# Shaping a nanobody against a DUF2442 domain

A phenylalanine on one of the target's strands offers a binder both an aromatic ring to lean on and a backbone to hydrogen-bond with. Hydrophobic side chains and charged groups make up much of the surrounding site. The target is a DUF2442 domain-containing protein from Dyadobacter, and the binder is a nanobody, numbered sequentially along its chain.

Target sequence: MIDIADDLDRMILDSGLQIRHFGFARDLDLALFILTNKRVITRSLSSFPDLKKAEDYDLDQYRISEMGIHWPELDVDISLRGLLQEEKVLTK

Starting nanobody: EVQLVESGGGVVQPGGSLRLSCVASRIDFDFYFFAWYRQTPGNQRDWLATILPDDTKYYADSVKGRFTVSRDNAKNTVYLQMNSLRPEDTALYYCRDGVKHYWGQGTLVTVSS

Modelled complex:
Amino acid sequence: MIDIADDLDRMILDSGLQIRHFGFARDLDLALFILTNKRVITRSLSSFPDLKKAEDYDLDQYRISEMGIHWPELDVDISLRGLLQEEKVLTK
Amino acid sequence: EVQLVESGGGVVQPGGSLRLSCVASRIDFDFYFFAWYRQTPGNQRDWLATILPDDTKYYADSVKGRFTVSRDNAKNTVYLQMNSLRPEDTALYYCRDGVKHYWGQGTLVTVSS
Repeated sequence: MIDIADDLDRMILDSGLQIRHFGFARDLDLALFILTNKRVITRSLSSFPDLKKAEDYDLDQYRISEMGIHWPELDVDISLRGLLQEEKVLTK
Repeated sequence: EVQLVESGGGVVQPGGSLRLSCVASRIDFDFYFFAWYRQTPGNQRDWLATILPDDTKYYADSVKGRFTVSRDNAKNTVYLQMNSLRPEDTALYYCRDGVKHYWGQGTLVTVSS
């Protein structure tokens, strides 16, 4: 079924790995997901159009959960599992 | 609130060097990233360099090879080492955090021949 998803979810839960902070740098077109183990997941801010077009203040209004990061005012939810899966593919 | 205080600016001749400091307080410094900008009168602030929590560094093409950004987490301090300074580097230099996006007050660098 979804064995790789289950293994990744288990790793996240067992390690206590979470997003600690979200940051962005518009000059570099970067969205940065800074994890509790200091690992940084870097994405293009443009790959999240609803984040890119938002005001800086609204981007600061996020909530962190064990599952990921959420902007209720922007109706954006990004899963930590999804970020880690994509990172694994990109880095091989 | 995040507080950022720049220092180390001054007057230097072309070809000279300066090291700027940005001391950050009231933040989870090890998990923040920081950027340096500069501004000349009548212009927008220009991005120069960014340093991530894992020490990954980015530079604008205009300063690559001349400027080095670094951090000392024990001192909650970010540095900008500026070498081979040119008159066009004259500006007010700012640091900014990439999480809450606060600015410091700036430190003036004057490169005069």

That phenylalanine is the target's Phe24, and the nanobody's CDR3 lies against it. CDR1 reaches the target's Arg20, His21 and Lys38, while CDR2 and the framework cover its Leu28, Leu32 and Val40. Every structure and binding outcome here is predicted, not measured. Each mutant is compared with the parent sequence, meaning the best design up to that point.

## 1. Positions 58 and 101

With phenylalanine in place of Tyr58 and glutamine in place of His101, the mutant is predicted to bind more strongly than the starting nanobody. In CDR2, Phe58 still rests on the target's Leu28 and Leu30. In CDR3, Gln101 stays against the target's Phe24 and adds a hydrogen bond to its backbone, while neighbouring Lys100 gains a salt bridge to the target's Asp60. These polar links may explain the gain, though neither substitution is tested alone. Both are carried forward.

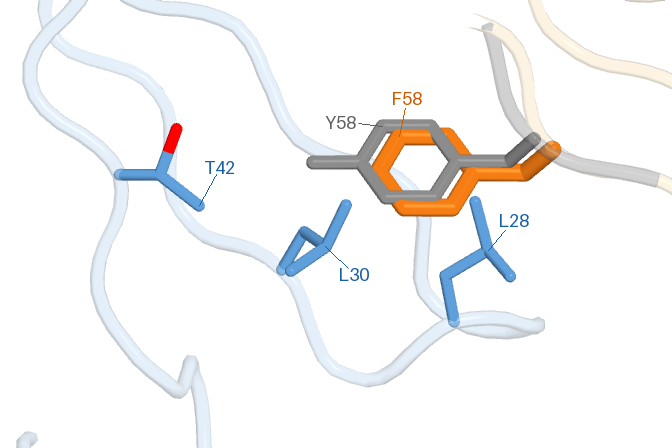
Phenylalanine in place of Tyr58 near the target's Leu28 and Leu30, with the old side chain gray, the new one orange and target residues blue. Throughout, dashed lines are the polar contacts of just the one model drawn; some don't hold up in repeat predictions, and the text doesn't count them.

## 2. Position 98

Serine in place of Gly98 is expected to lower affinity sharply. The backbone hydrogen bond from this CDR3 position to the target's Phe24 survives, but the binder's Phe33 loses touch with that residue. So small a change in contacts hardly explains the loss. Glycine stays.

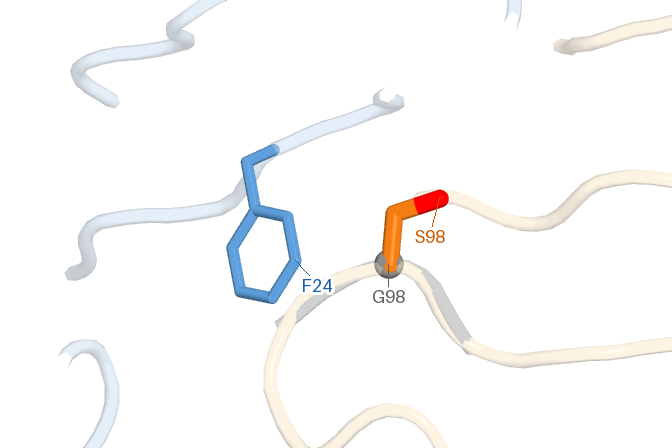
Serine in place of Gly98, beside the target's Phe24.

## 3. Positions 31 and 50

Introduced into the parent sequence, lysine in place of Phe31 and phenylalanine in place of Thr50 produce a large loss in predicted binding. No reliable complex emerges. Phe31 had spread across the target's Arg20, His21, Ile34, Thr36 and Lys38, and Thr50 had touched its Leu28. Lysine may be repelled by the basic residues, or the new ring may crowd CDR2.

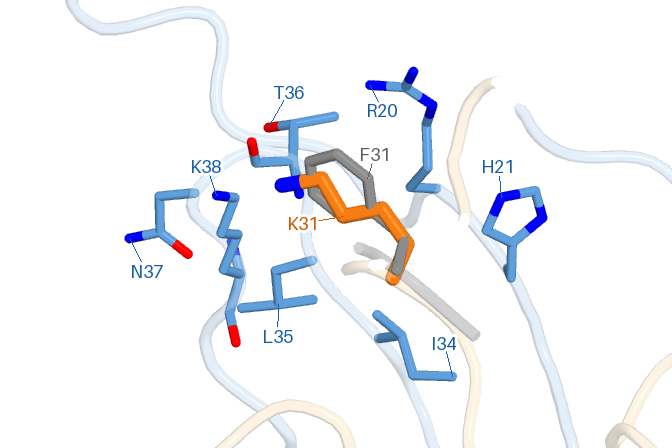
Lysine in place of Phe31, overlaid on the parent's pose near the target's Arg20, Ile34 and Lys38.

## 4. Positions 30 and 33

The mutant with glutamate in place of Asp30 and valine in place of Phe33 binds more strongly in the model. Glu30 preserves CDR1's salt bridge to the target's Lys38. The ring at 33 had covered the target's Gly23, Phe24, Leu32 and Ile34, whereas valine reaches only Leu32. Meanwhile the binder's Leu52 gains contact with the target's Val40, so a smaller side chain may let the loops settle differently. Both substitutions join the parent sequence.

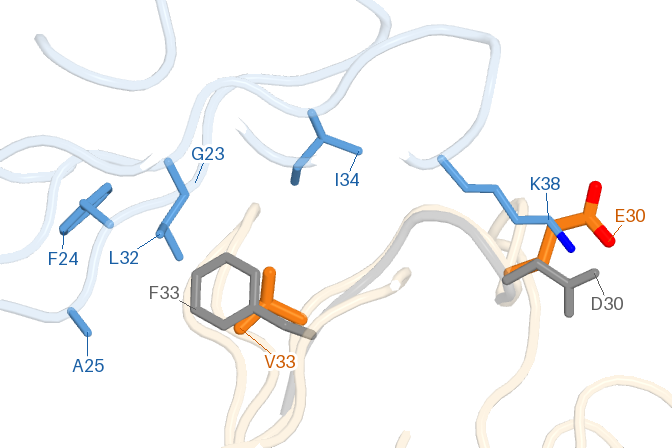
Valine in place of Phe33 and glutamate in place of Asp30, with the target's Phe24, Leu32, Ile34 and Lys38.

## 5. Positions 31 and 100

Leucine in place of Phe31, with arginine in place of Lys100, is expected to reduce affinity greatly. Leucine no longer reaches the target's Thr36, and arginine keeps the salt bridge to its Asp60 without lysine's close packing. The binder's Glu30 also loses its salt bridge, and Leu52 leaves the target's Val40. The ring at 31 may help seat its neighbours, although arginine could share the blame.

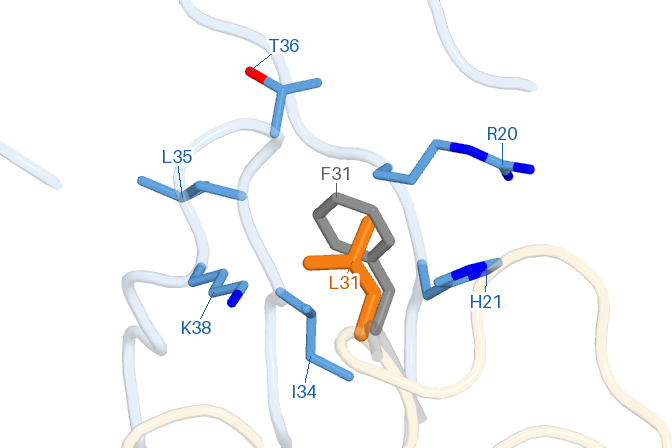
Leucine in place of Phe31, among the target's Arg20, Ile34, Thr36 and Lys38.

## 6. Positions 32 and 33

Aspartate in place of Tyr32 and phenylalanine in place of Val33 produce no net change in predicted binding. Tyrosine had leaned on the target's His21, while aspartate only grazes its Ile34. The restored ring regains its old contacts, but the binder's Trp47, Leu52 and Phe58 lose theirs with the target's Asp27, Leu32 and Leu28, respectively. The parent sequence stands.

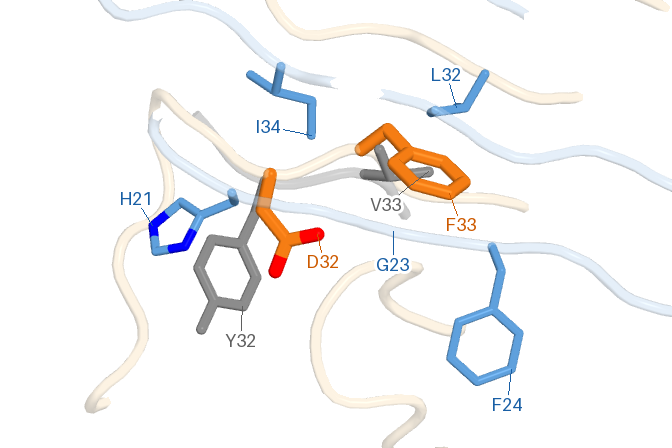
Phenylalanine in place of Val33 and aspartate in place of Tyr32, near the target's His21, Phe24 and Leu32.

## 7. Positions 31 and 99

With glutamine in place of Phe31 and isoleucine in place of Val99, the mutant is predicted to bind far less strongly, and it has no dependable pose. Val99 had rested on the target's His21, and isoleucine is only slightly larger. Trading the broad ring at 31 for a polar amide seems the likelier cause.

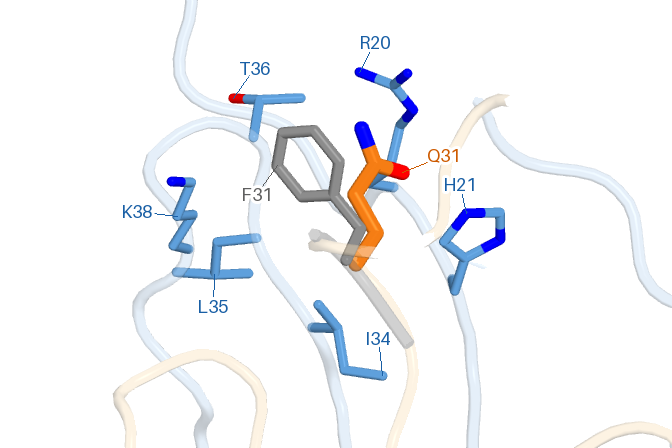
Glutamine in place of Phe31, overlaid on the parent's pose beside the target's Arg20, Thr36 and Lys38.

## 8. Positions 28 and 32

Asparagine in place of Asp28, with aspartate in place of Tyr32, is expected to lower affinity. In CDR1, Asp28 had formed a salt bridge with the target's Arg20 and a hydrogen bond with its His21. Asparagine, similar in shape but uncharged, merely brushes them, and Asp32 finds no lasting partner. The missing charge at 28 is a plausible cause.

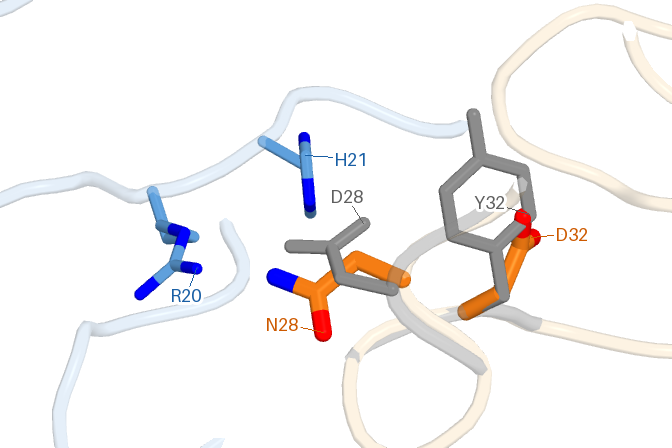
Asparagine in place of Asp28 and aspartate in place of Tyr32, with the target's Arg20 and His21.

## 9. Positions 28 and 54

Leucine in place of both Asp28 and Asp54 produces a steep loss in computed binding. The mutant cannot be placed with confidence. Leucine cannot reproduce Asp28's polar bonds to the target's Arg20 and His21, but CDR2's Asp54, which lay against the target's Val40, may matter too.

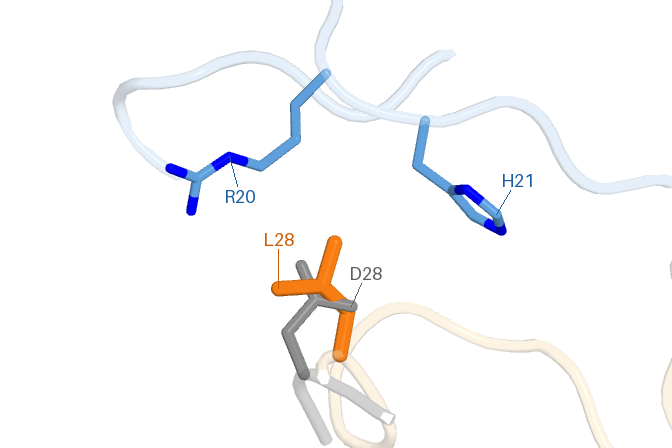
Leucine in place of Asp28, near the target's Arg20 and His21.

## 10. Positions 99 and 101

The mutant with leucine in place of Val99 and threonine in place of Gln101 is predicted to bind much more weakly. Its pose is uncertain. Threonine may be too short for glutamine's hydrogen bond to the backbone of the target's Phe24, and leucine, branching farther out than valine, may sit poorly against the target's His21.

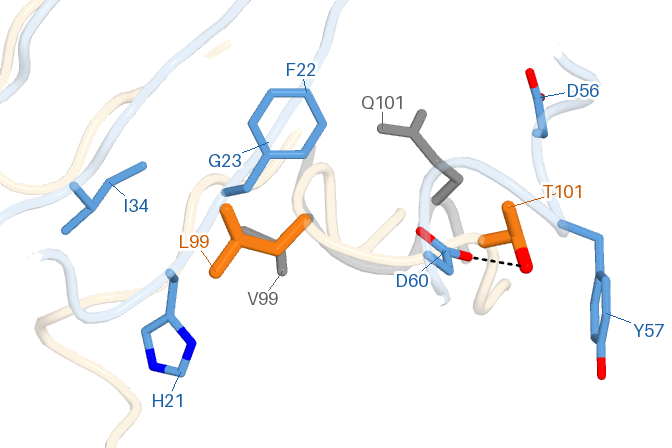
Leucine in place of Val99 and threonine in place of Gln101, near the target's His21, Gly23 and Asp60.

## 11. Positions 30 and 54

Arginine in place of Glu30, with serine in place of Asp54, is expected to cut affinity severely. No convincing complex forms. Arginine puts a positive charge where glutamate had paired with the target's Lys38, and serine removes another acid nearby, so repulsion is a reasonable inference.

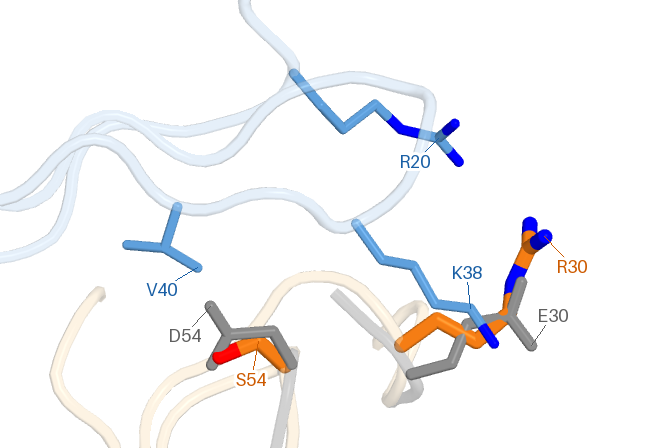
Arginine in place of Glu30 and serine in place of Asp54, overlaid on the parent's pose near the target's Arg20, Lys38 and Val40.

## 12. Position 32

Introduced alone, aspartate in place of Tyr32 produces a gain in predicted binding. It gives up tyrosine's contact with the target's His21 and makes no stable one of its own. The binder's Val33 now reaches the target's Ile34, and Pro53 its Lys38, while Phe31, Trp47 and Leu52 each shed a contact. The benefit may be indirect, through repacking or added negative charge near a basic patch. It also suggests that Phe33 and Asn28 held back mutants 6 and 8. Asp32 enters the parent sequence.

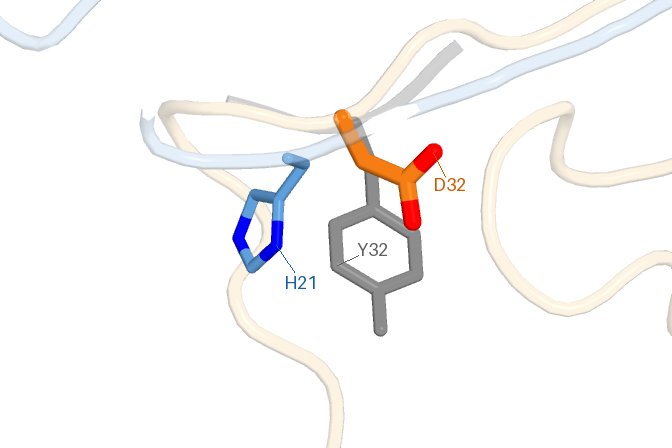
Aspartate in place of Tyr32, beside the target's His21.

## 13. Position 50

With asparagine in place of Thr50, the mutant is predicted to bind about as strongly as the parent sequence. Threonine by now has no persistent contact, and asparagine only skims the target's Leu28 and Leu30. Either modest polar residue seems to fit, and threonine stays.

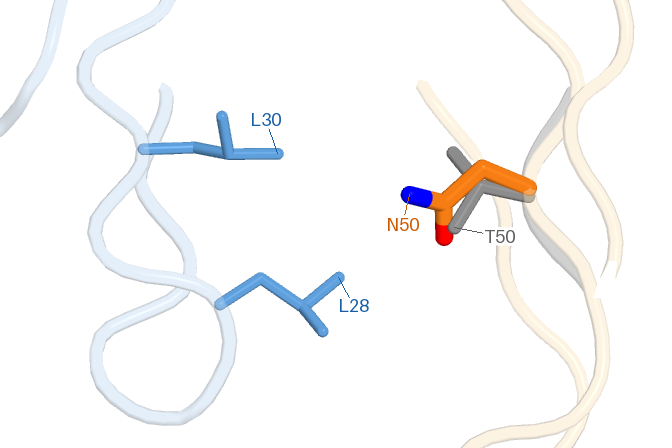
Asparagine in place of Thr50, near the target's Leu28 and Leu30.

## 14. Positions 33 and 50

Glutamate in place of Val33, with tyrosine in place of Thr50, is expected to lower affinity drastically. No trustworthy pose remains. A carboxylate would be costly to bury against the target's Leu32 and Ile34, where valine sat. A ring at 50 may also be too bulky, as suspected in mutant 3.

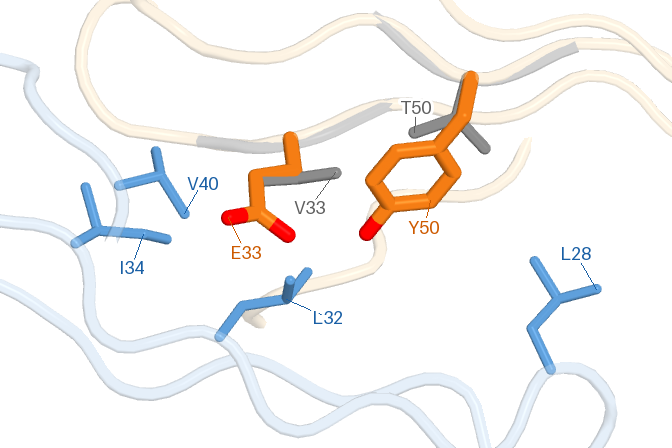
Glutamate in place of Val33 and tyrosine in place of Thr50, overlaid on the parent's pose by the target's Leu28, Leu32 and Ile34.

## 15. Position 54

Tyrosine in place of Asp54 produces a large loss in modelled binding and leaves the complex unresolved. In this parent sequence, aspartate lies against the target's Lys38. Leucine, serine and now tyrosine all appear in much weaker mutants, which suggests that the negative charge matters even without a salt bridge.

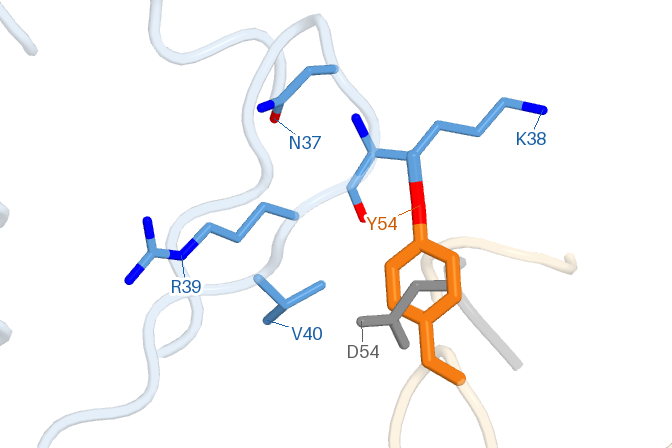
Tyrosine in place of Asp54, near the target's Lys38 and Val40.

## 16. Positions 98 and 99

The mutant with glutamine in place of Gly98 and isoleucine in place of Val99 is predicted to bind about as well as the parent sequence. Gln98 keeps the backbone bond to the target's Phe24, and Ile99 extends from the target's His21 to its Phe22 and Ile34. Position 98 can therefore carry a side chain, at least in this setting, despite the serine result. Neither substitution is retained.

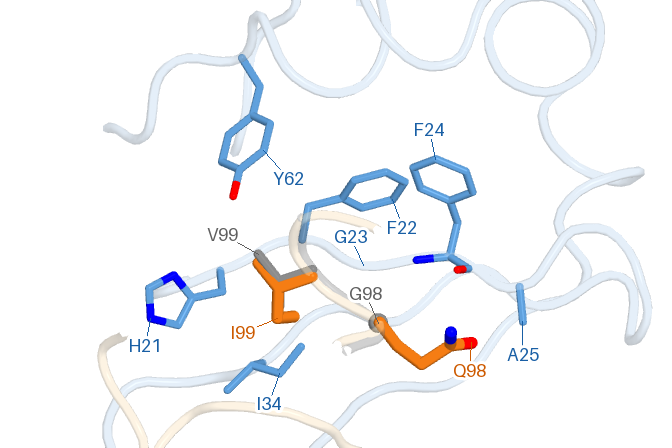
Isoleucine in place of Val99 and glutamine in place of Gly98, with the target's His21, Phe22, Phe24 and Ile34.

## 17. Positions 52 and 53

Tyrosine in place of Leu52, with glutamine in place of Pro53, is expected to weaken affinity greatly. The mutant finds no well-defined pose. Both original residues had pressed on the target's Val40, and proline also on its Lys38. Added bulk or the loss of proline's rigidity could distort CDR2.

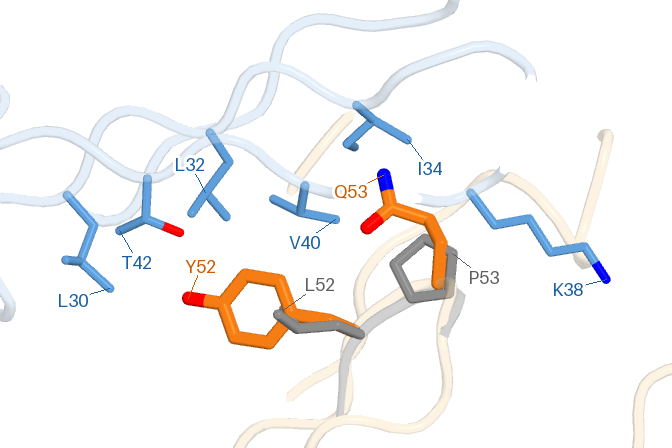
Tyrosine in place of Leu52 and glutamine in place of Pro53, overlaid on the parent's pose near the target's Lys38 and Val40.

## 18. Positions 33 and 99

Phenylalanine in place of Val33 and isoleucine in place of Val99 produce a large loss in predicted binding. Contacts actually spread: the ring adds the target's Gly23 and Phe24, and isoleucine adds its Ile34, although the binder's Pro53 shifts from the target's Lys38 to Ile34. Since mutant 16 tolerates isoleucine, the ring, or crowding between the two, is the likelier problem. More contact need not mean a better fit.

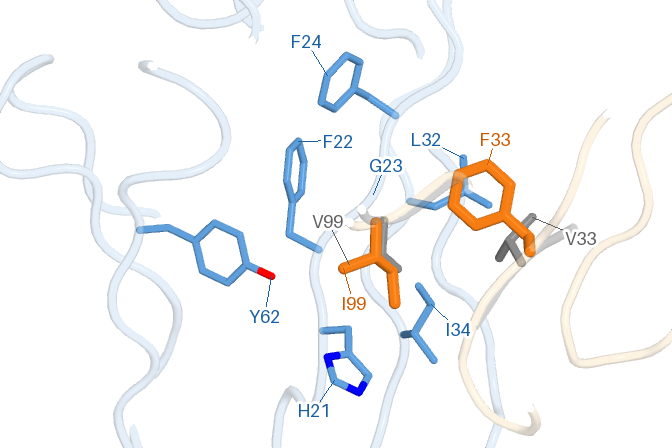
Isoleucine in place of Val99 and phenylalanine in place of Val33, among the target's His21, Phe24, Leu32 and Ile34.

## 19. Position 31

With tyrosine in place of Phe31, the mutant is predicted to bind about as strongly as the parent sequence. Both rings lie on the target's Arg20, Thr36 and Lys38. Set beside the lysine, leucine and glutamine mutants, this suggests a preference for an aromatic face. Phenylalanine stays.

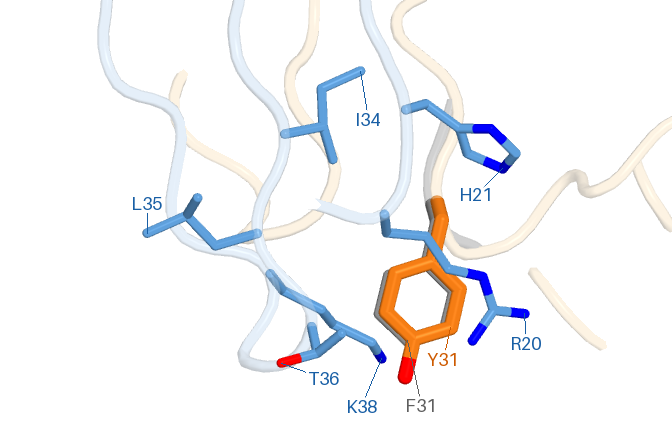
Tyrosine in place of Phe31, against the target's Arg20, Thr36 and Lys38.

## What this target wants

The best design is mutant 12, which differs from the start by Glu30, Asp32, Val33, Phe58 and Gln101. It is predicted to bind far more strongly, through a confidently modelled interface.

Final nanobody: EVQLVESGGGVVQPGGSLRLSCVASRIDFEFDVFAWYRQTPGNQRDWLATILPDDTKFYADSVKGRFTVSRDNAKNTVYLQMNSLRPEDTALYYCRDGVKQYWGQGTLVTVSS

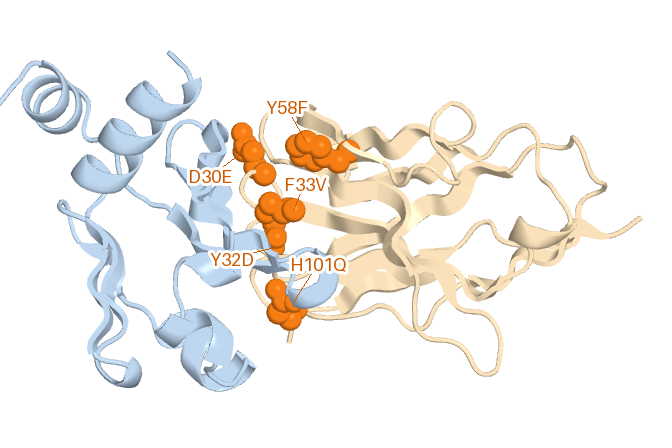
The final complex, with the target pale blue, the binder pale orange and the side chains that differ from the start as orange spheres.

The predictions favor acids at binder positions 28, 30 and 54, facing the target's Arg20, His21 and Lys38, with an aromatic ring at 31. At 32 they prefer aspartate to tyrosine, even without a direct contact.

Against the target's Leu32, Ile34 and Val40, they favor compact hydrophobic residues: Val33, Leu52 and Pro53. Framework Tyr37 and Trp47 meet the target's Asp27 and Leu28. In CDR3, the favored arrangement has the backbone of 98 and glutamine at 101 hydrogen-bonding to the backbone of the target's Phe24, valine or isoleucine at 99, and Lys100 paired with the target's Asp60.

The predictions disfavor serine at 98 and tyrosine at 54. With less certainty, because the evidence comes from paired substitutions, they also discourage removing the acids at 28 and 30, losing the ring at 31, placing a charge at 33, and putting bulky rings at 33, 50 or 52.